A nanobody against a DUF5659 domain-containing protein

The target is a small protein containing a DUF5659 domain. Its site is made up of helices, loops and a little strand, with small and nonpolar residues lying among charged side chains. Every structure and binding effect described here is a computed prediction rather than a measurement.

The target sequence is: MSRDRLHGDLICTEDGYKTCDLYLAAFFATAGCPIKSTTRDAKKVFFLFENNELIEKLKSDYFLRQAKVDALSYADNIKSLKSLCASIIGSRDSHR

The starting nanobody is: EVQLVESGGGLVQAGGSLRLSCVASGISIARNASAWYRQPPGNERDWVATINIFGTYYADSVKGRFTVSRDNAKNTLYLQMNSLEPEDTATYYCWDSRAMIWGQGTLVTVSS

Predicted complex (target, then binder):
């Protein structure tokens, strides 16, 4: 079995969980996990989350298709993260 | 304008109790995830507790001693802290998932 996660987008690091999957990031944030930091690799934005007991539960729920979330809150946070990604990418491009 | 304002911090002796409050304005927190984090002096913020519409969740270090709750009519998040230890000394922050914002923090100092 490949070491790759269910979607290939979630990586456990020493600093926490890192993902470029916008919908997974929005789920974590909506369910109660603040974004610790962001990084950019080419045109992808990665979101870092603290590794703690809550995110372990949420990760399991999500990949077992048992996740629950408030629908309107989730939709709002997807929109917010899309805007954040656009700002991160645009900010670098606008410096020259 | 969306704001979170923490209060209730102070100096307390080990074994004591405090109740922190976080009043939200500009948004309703009723269906959001709301969380308490703490930042010990010279350290990063650490997760303490979360409440959402599905339940409450606690870091192992506070489980059984701290209780997170909220009063939706008052748009207020609470953290009841019992059996306080010197290691609980930190600035406590609330966070809300809707606007992904932090409050200003309230300092809790637990003396031995």
């Amino acid at each position: 079995m490949s070491r790759d996660r269910l979607h290939g987008d979630l990586i456990c690091t020493e600093d926490g969980y890192k993902t470029c999957d916008l919908y997974l990031a929005a789920f974590f944030a909506t369910a109660g996990c603040p974004i610790k930091s962001t990084t950019r690799d080419a045109k992808k934005v990665f979101f870092l989350f603290e590794n703690n007991e809550l995110i372990e539960k949420l990760k399991s729920d999500y990949f077992l298709r048992q996740a629950k979330v408030d629908a309107l809150s989730y939709a709002d946070n997807i929109k917010s993260l899309k805007s954040l990604c656009a700002s991160i990418i645009g900010s670098r491009d606008s410096h020259r | 304008e969306v704001q979170l304002v923490e209060s209730g911090g102070g100096l307390v002796q080990a074994g004591g109790s405090l109740r922190l409050s976080c009043v939200a304005s500009g948004i309703s927190i009723a269906r959001n995830a709301s969380a308490w984090y703490r930042q010990p002096p010279g350290n990063e913020r650490d997760w303490v507790a979360t409440i959402n519409i599905f339940g409450t969740y606690y870091a192992d270090s506070v489980k059984g001693r701290f209780t997170v709750s909220r009063d939706n009519a008052k748009n207020t998040l609470y953290l009841q802290m019992n059996s306080l230890e010197p290691e609980d000394t930190a600035t406590y922050y609330c966070w809300d998932s809707r606007a992904m914002i932090w409050g200003q923090g309230t300092l809790v100092t637990v003396s031995s």

Residues are numbered sequentially along each chain, not by an antibody scheme. The binder meets the site with framework residues and all three variable loops, CDR1, CDR2 and CDR3. Each step edits the current lead, initially the starting design, and is compared with it.

The first step makes Phe54→His in CDR2 and Arg98→Met in CDR3, and the design is predicted to bind far more weakly. Phe54 rests against target Lys68 and Val69, whereas the smaller, more polar histidine reaches only Lys68. Methionine stays beside target Asp76 but cannot form arginine's salt bridge. Hydrogen bonds from binder Asn52 and Ser97 also disappear, so the disturbance spreads beyond the edits.

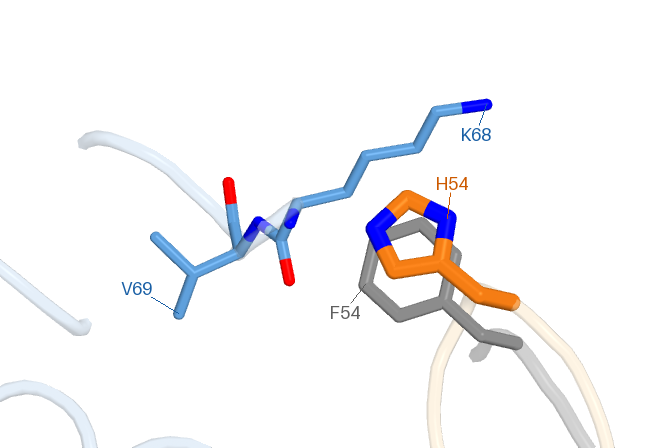
Phe54→His beside target Lys68 and Val69, with the old side chain gray, the new one orange and target residues blue. These views use one predicted model apiece and draw its polar contacts as dashes; the text counts only contacts that most of the models share.

Asn52→Leu with Ile53→Lys, both in CDR2, is far inferior by the score. No reliable complex emerges. In the current lead, binder Asn52 hydrogen-bonds to the backbone of target Ala31, which a leucine side chain cannot do, while Ile53 only grazes target Asp70. Losing that bond is a plausible cause.

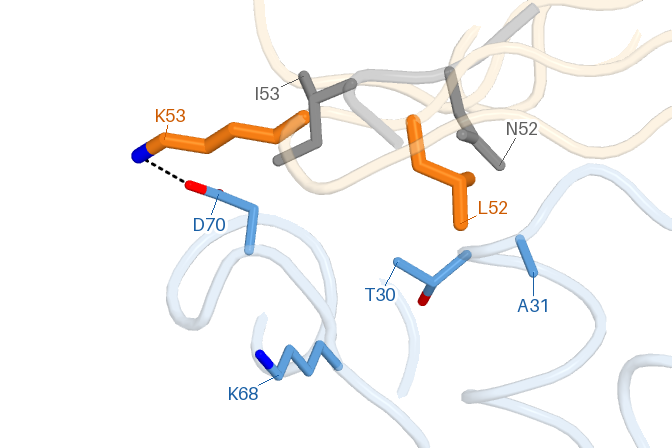
Asn52→Leu and Ile53→Lys with target Thr30, Ala31, Lys68 and Asp70.

Phe54→Leu together with Trp95→Val in CDR3 is predicted to diminish binding. Leucine keeps phenylalanine's partners. Tryptophan's broad ring, however, covers target Ala29, Gly32, Cys33 and Pro34, and valine touches only Pro34. Binder Ser97 and Met100 gain contacts, but Arg31 and Glu44 lose their salt bridges to target Asp70 and Lys36.

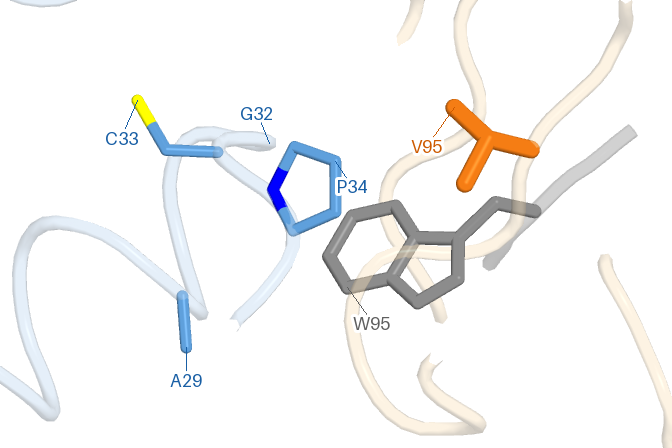
Trp95→Val with target Ala29, Gly32, Cys33 and Pro34.

With Arg98→Val and Ala99→Pro in CDR3, the design is predicted to bind more tightly and becomes the current lead. Position 98 trades its salt bridge to target Asp76 for a compact contact with target Ser73. Position 99 has no lasting contact before or after. Valine and proline both restrict backbone motion, so a steadier loop may outweigh the lost charge pair.

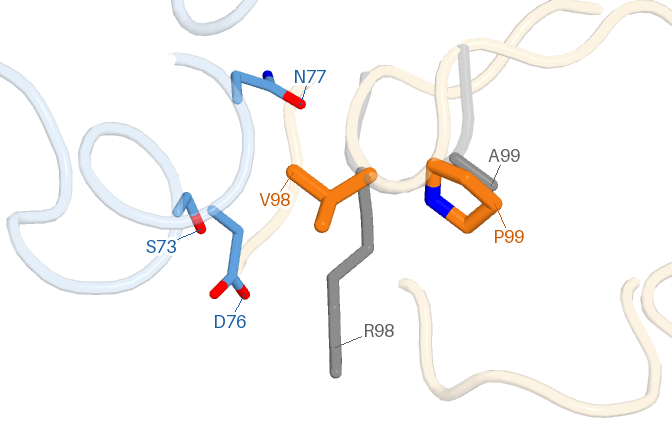
Arg98→Val and Ala99→Pro near target Ser73, Asp76 and Asn77.

The next step, Ile53→Arg and Trp95→Phe, is predicted to diminish binding sharply. Arg53 forms a salt bridge with target Asp70, but binder Arg31 loses its own, so one charge pair merely replaces another. The smaller ring at 95 keeps target Gly32, Cys33 and Pro34 but no longer reaches Ala29.

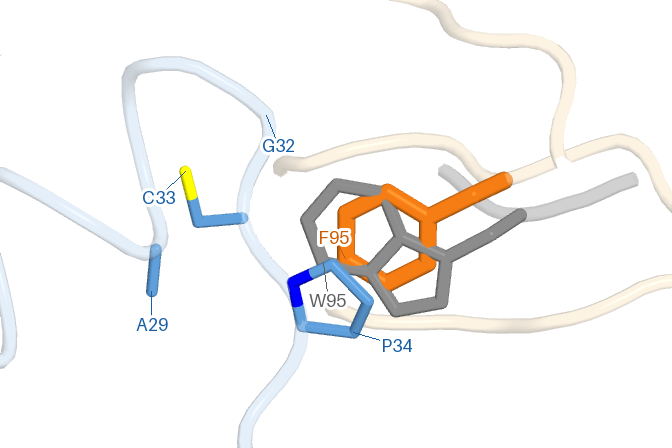
Trp95→Phe with target Ala29, Gly32, Cys33 and Pro34.

Ala35→Gly in CDR1, paired with Ile53→Val, is inferior by the score. Each edit removes a carbon and a marginal contact, with target Gly32 and Asp70 respectively. Such light contacts explain little, though glycine might loosen the binder's own structure.

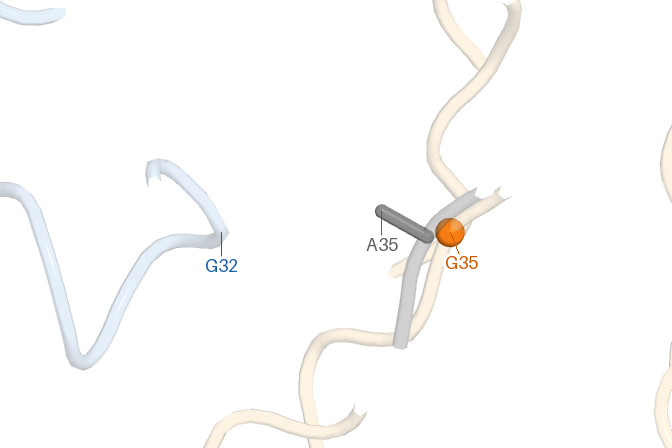
Ala35→Gly beside target Gly32.

Phe54→Tyr and Val98→Arg give a design predicted to bind much more weakly. The returning arginine restores the salt bridge to target Asp76 and hydrogen-bonds to target Ser73, while tyrosine keeps target Lys68 but loses Val69. The added polar bonds apparently cannot make up for what the pair disturbs.

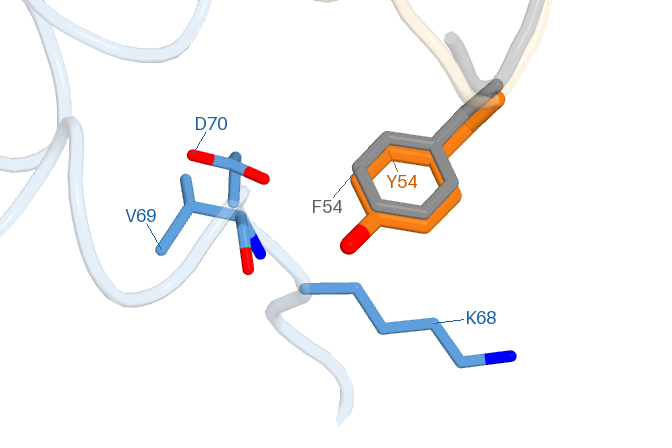
Phe54→Tyr near target Lys68, Val69 and Asp70.

Thr50→Glu in CDR2 and Met100→Trp in CDR3 leave the design far inferior by the score. Its placement on the target is uncertain. In the current lead, Thr50 lies against target Leu54, and Met100 against target Ala29, Asn77 and Leu81. A charge beside leucine could be costly, as could a rigid, bulky ring where a flexible chain fitted.

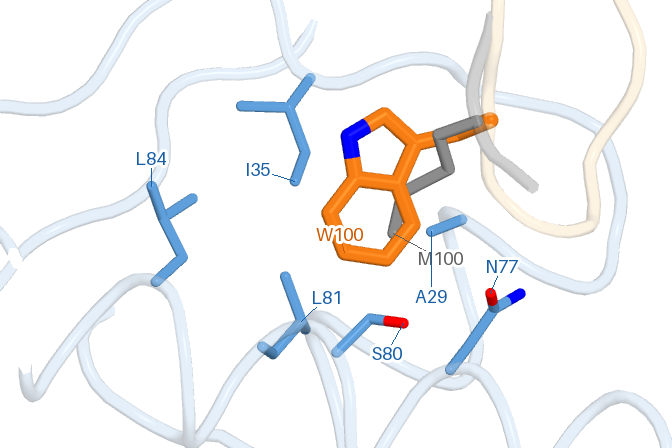
Met100→Trp among target Ala29, Ile35, Asn77, Ser80, Leu81 and Leu84.

Combining Asn32→Val in CDR1 with Tyr57→Phe in CDR2 is predicted to diminish binding. Valine brushes target Ser73 as asparagine does, and phenylalanine keeps tyrosine's place against target Leu54 and Lys57. Both edits remove polar groups, but the unchanged contacts leave the result unexplained.

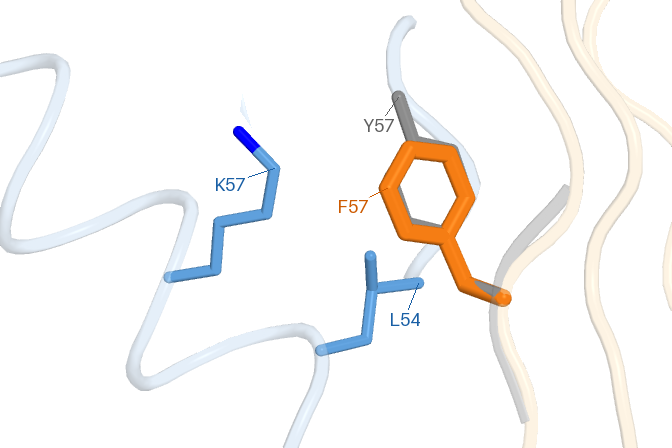
Tyr57→Phe against target Leu54 and Lys57.

After Ala33→Asn in CDR1 and Val98→Ile, the binder is predicted to bind far more weakly. The model cannot place it with confidence. Both edits enlarge side chains already touching the target, Ala33 at target Ala31 and Val98 at target Ser73, so crowding is a reasonable guess.

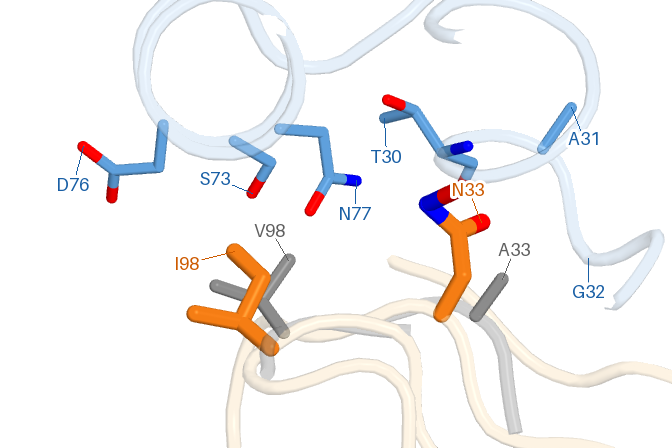
Ala33→Asn and Val98→Ile with target Thr30, Ala31, Gly32, Ser73, Asp76 and Asn77.

A step bringing Asn32→His and Met100→Val is also far inferior by the score. Again there is no dependable structure to inspect. Asn32 has only a glancing contact with target Ser73 to lose, whereas short, branched valine probably cannot match methionine's reach across target Ala29, Asn77 and Leu81.

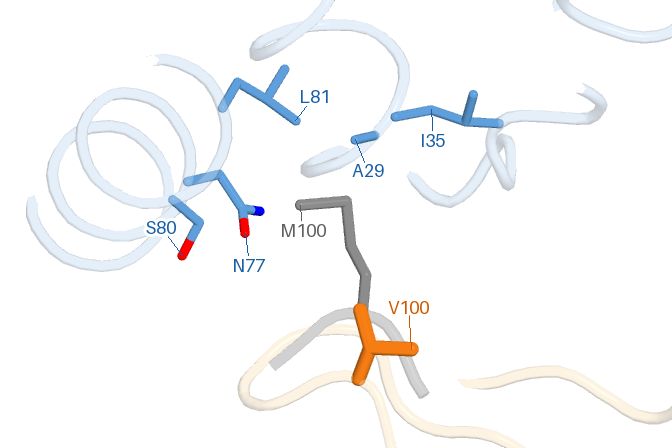
Met100→Val near target Ala29, Ile35, Asn77, Ser80 and Leu81.

Ile53→Tyr with Tyr57→Phe is predicted to bind more weakly. Tyr53 finds no lasting partner, and Phe57 again keeps target Leu54 and Lys57. Binder Asp60 loses its hold on target Glu53, which pairs with binder Lys63 instead. Both designs carrying Phe57 fall behind, hinting that tyrosine's hydroxyl matters, although neither tests it alone.

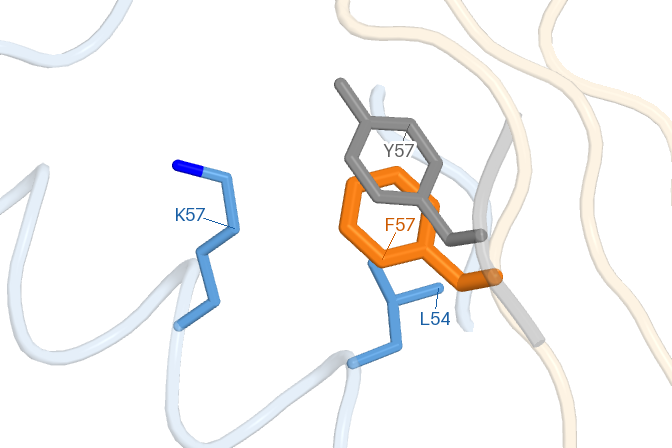
Tyr57→Phe with target Leu54 and Lys57.

Ala59→His in CDR2 and Ser97→Gly in CDR3 are predicted to diminish binding greatly. Glycine preserves the backbone hydrogen bond to target Asn77 but has no side chain to lay against target Thr30. Histidine loses alanine's faint contact with target Glu53, and binder Trp47 and Asp60 lose that residue too, suggesting that the larger side chain unsettles its neighbors.

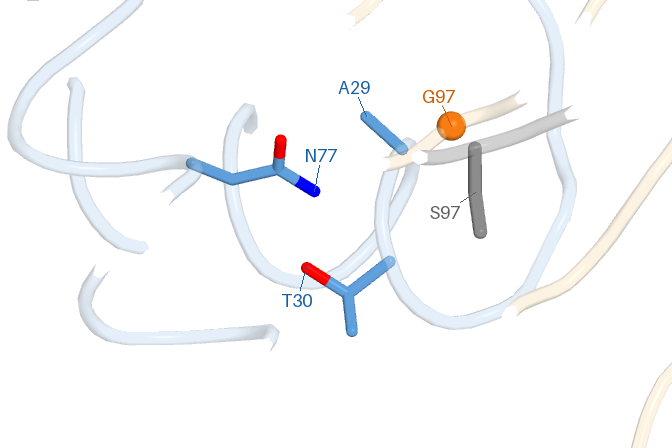
Ser97→Gly near target Ala29, Thr30 and Asn77.

Next come Asn32→His and Ile53→Pro, and the result is superior by the score, so both pass into the current lead. Histidine still only skims target Ser73, and proline gives up isoleucine's slight touch on target Asp70. The contacts do not explain the gain, though proline may stiffen CDR2. Since His32 is tolerated here, Val100 looks the likelier cause of their earlier joint setback.

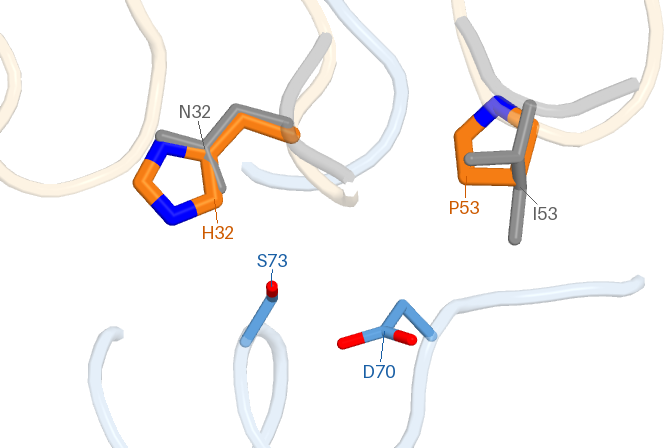
Asn32→His and Ile53→Pro near target Asp70 and Ser73.

Ala33→Gly and Ser34→Leu in CDR1 are predicted to boost binding, and this design becomes the current lead. Glycine exchanges alanine's contact with target Ala31 for a light approach to target Thr30, Ala31 and Gly32. Position 34 has no persistent target contact in either form. Binder Thr50 now meets target Gly32 and hydrogen-bonds to its backbone, while binder Arg31 settles against target Asp70. Removing the methyl group may let the surfaces close, or leucine may support the loop from within.

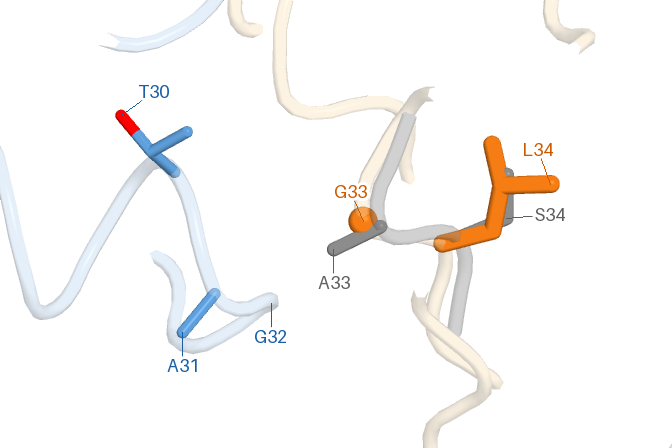
Ala33→Gly and Ser34→Leu beside target Thr30, Ala31 and Gly32.

Thr50→Ile with Phe54→Tyr proves far inferior by the score. Isoleucine keeps target Gly32 and Leu54 and adds Ala31, but lacks the hydroxyl for the bond to Gly32. Tyrosine gains a contact with target Asp70 and a hydrogen bond to the backbone of target Val69. Covering the Gly32 backbone without a polar partner may cost more than these additions return.

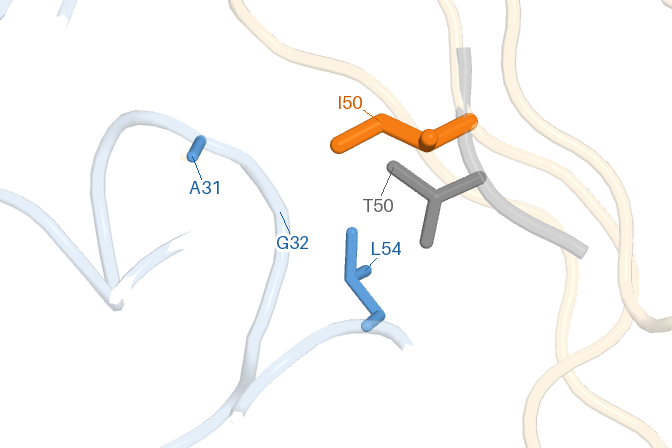
Thr50→Ile with target Ala31, Gly32 and Leu54.

With Asn52→Ser and Tyr57→Asp, the design is predicted to bind much more weakly. The shorter serine loses the hydrogen bond to the backbone of target Ala31. Aspartate forms a salt bridge with target Lys57 but leaves target Leu54 without the aromatic ring, probably a poor exchange. Binder Glu44 also loses its salt bridge to target Lys36 and lies near the like charge of target Glu50.

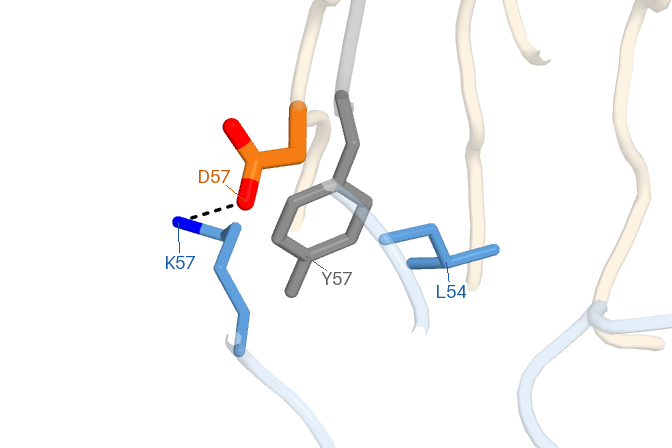
Tyr57→Asp with target Leu54 and Lys57.

Phe54→Gln and Trp95→Val are predicted to diminish binding severely. Glutamine keeps target Lys68 but not Val69, and valine again retains only target Pro34 of the patch beneath tryptophan. Binder Arg31 and Tyr37 gain hydrogen bonds, while Glu44 loses its salt bridge. The drop exceeds that seen with Leu54 and Val95, consistent with a nonpolar preference at 54, although the leads differ.

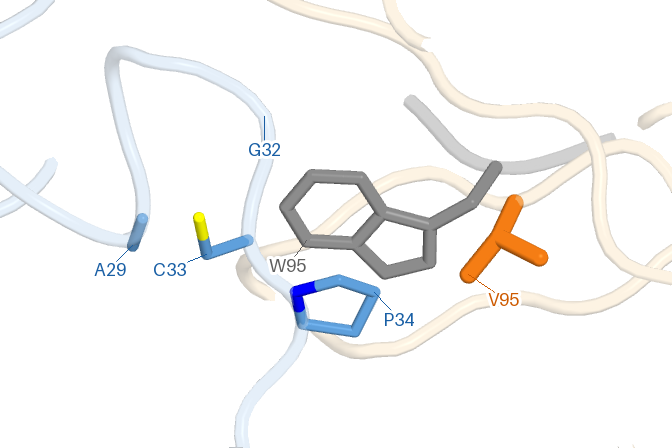
Trp95→Val over target Ala29, Gly32, Cys33 and Pro34.

Phe54→Tyr alongside Tyr57→Met is inferior by the score. Tyr54 keeps target Lys68 and Val69 and bonds to the Val69 backbone, and methionine keeps target Leu54 and Lys57. Yet binder Thr50 loses target Gly32, and binder Trp47 loses its backbone hydrogen bond to target Glu50. The cost may lie in this shift of neighboring residues.

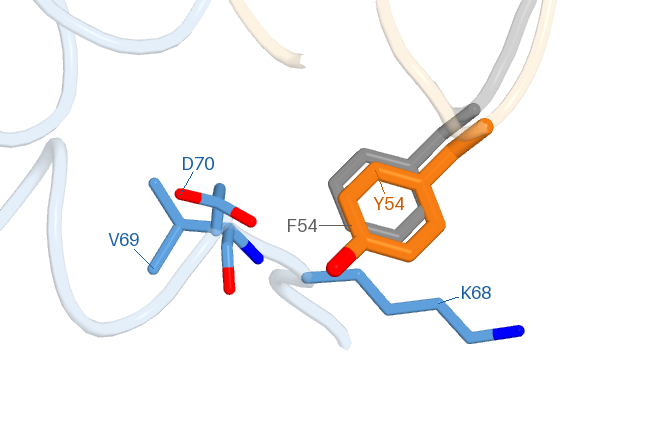
Phe54→Tyr beside target Lys68, Val69 and Asp70.

The best design overall carries Asn32→His, Ala33→Gly, Ser34→Leu, Ile53→Pro, Arg98→Val and Ala99→Pro. It is far superior to the start by the score, and its interface is modelled with confidence.

Its sequence is: EVQLVESGGGLVQAGGSLRLSCVASGISIARHGLAWYRQPPGNERDWVATINPFGTYYADSVKGRFTVSRDNAKNTLYLQMNSLEPEDTATYYCWDSVPMIWGQGTLVTVSS

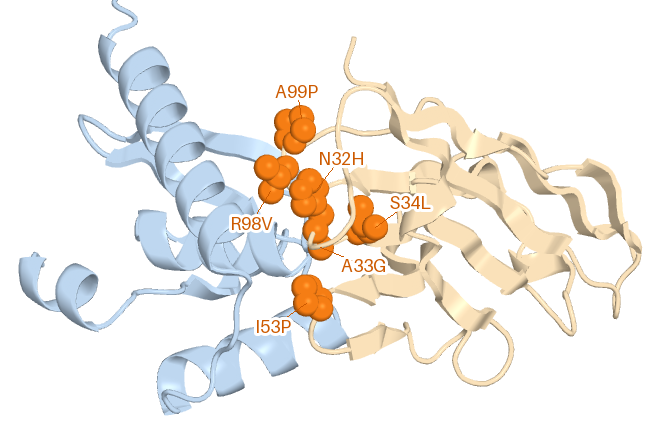
The whole final complex, with the target pale blue, the binder pale orange and side chains that differ from the start as orange spheres.

Because edits always come in pairs, preferences at single positions are inferences. The predictions favor broad nonpolar cover of the target surface around Ala29 to Pro34, supplied by binder Trp95 with Tyr37 and Trp102. They favor a long, flexible Met100 against target Ala29, Ile35, Asn77 and Leu81, Phe54 against target Lys68 and Val69, and Trp47 and Tyr57 around target Leu54.

The favored polar side chains are compact: binder Thr50 and Asn52 bond to the backbone of target Gly32 and Ala31, and Ser97 sits against target Thr30. The best design also keeps salt bridges from binder Arg31 to target Asp70 and from Glu44 to target Lys36. Around these contacts, the predictions favor residues that probably shape the binder's loops: Gly33 with Leu34, Pro53 with His32, and Val98 with Pro99.

They disfavor shrinking Trp95, replacing Met100 with a bulky ring or a short branch, enlarging position 33 and giving up the backbone bonds from positions 50 and 52. New salt bridges from binder positions 53, 57 and 98 all appear in designs predicted to bind more weakly, so close fit seems to count for more here than added charge.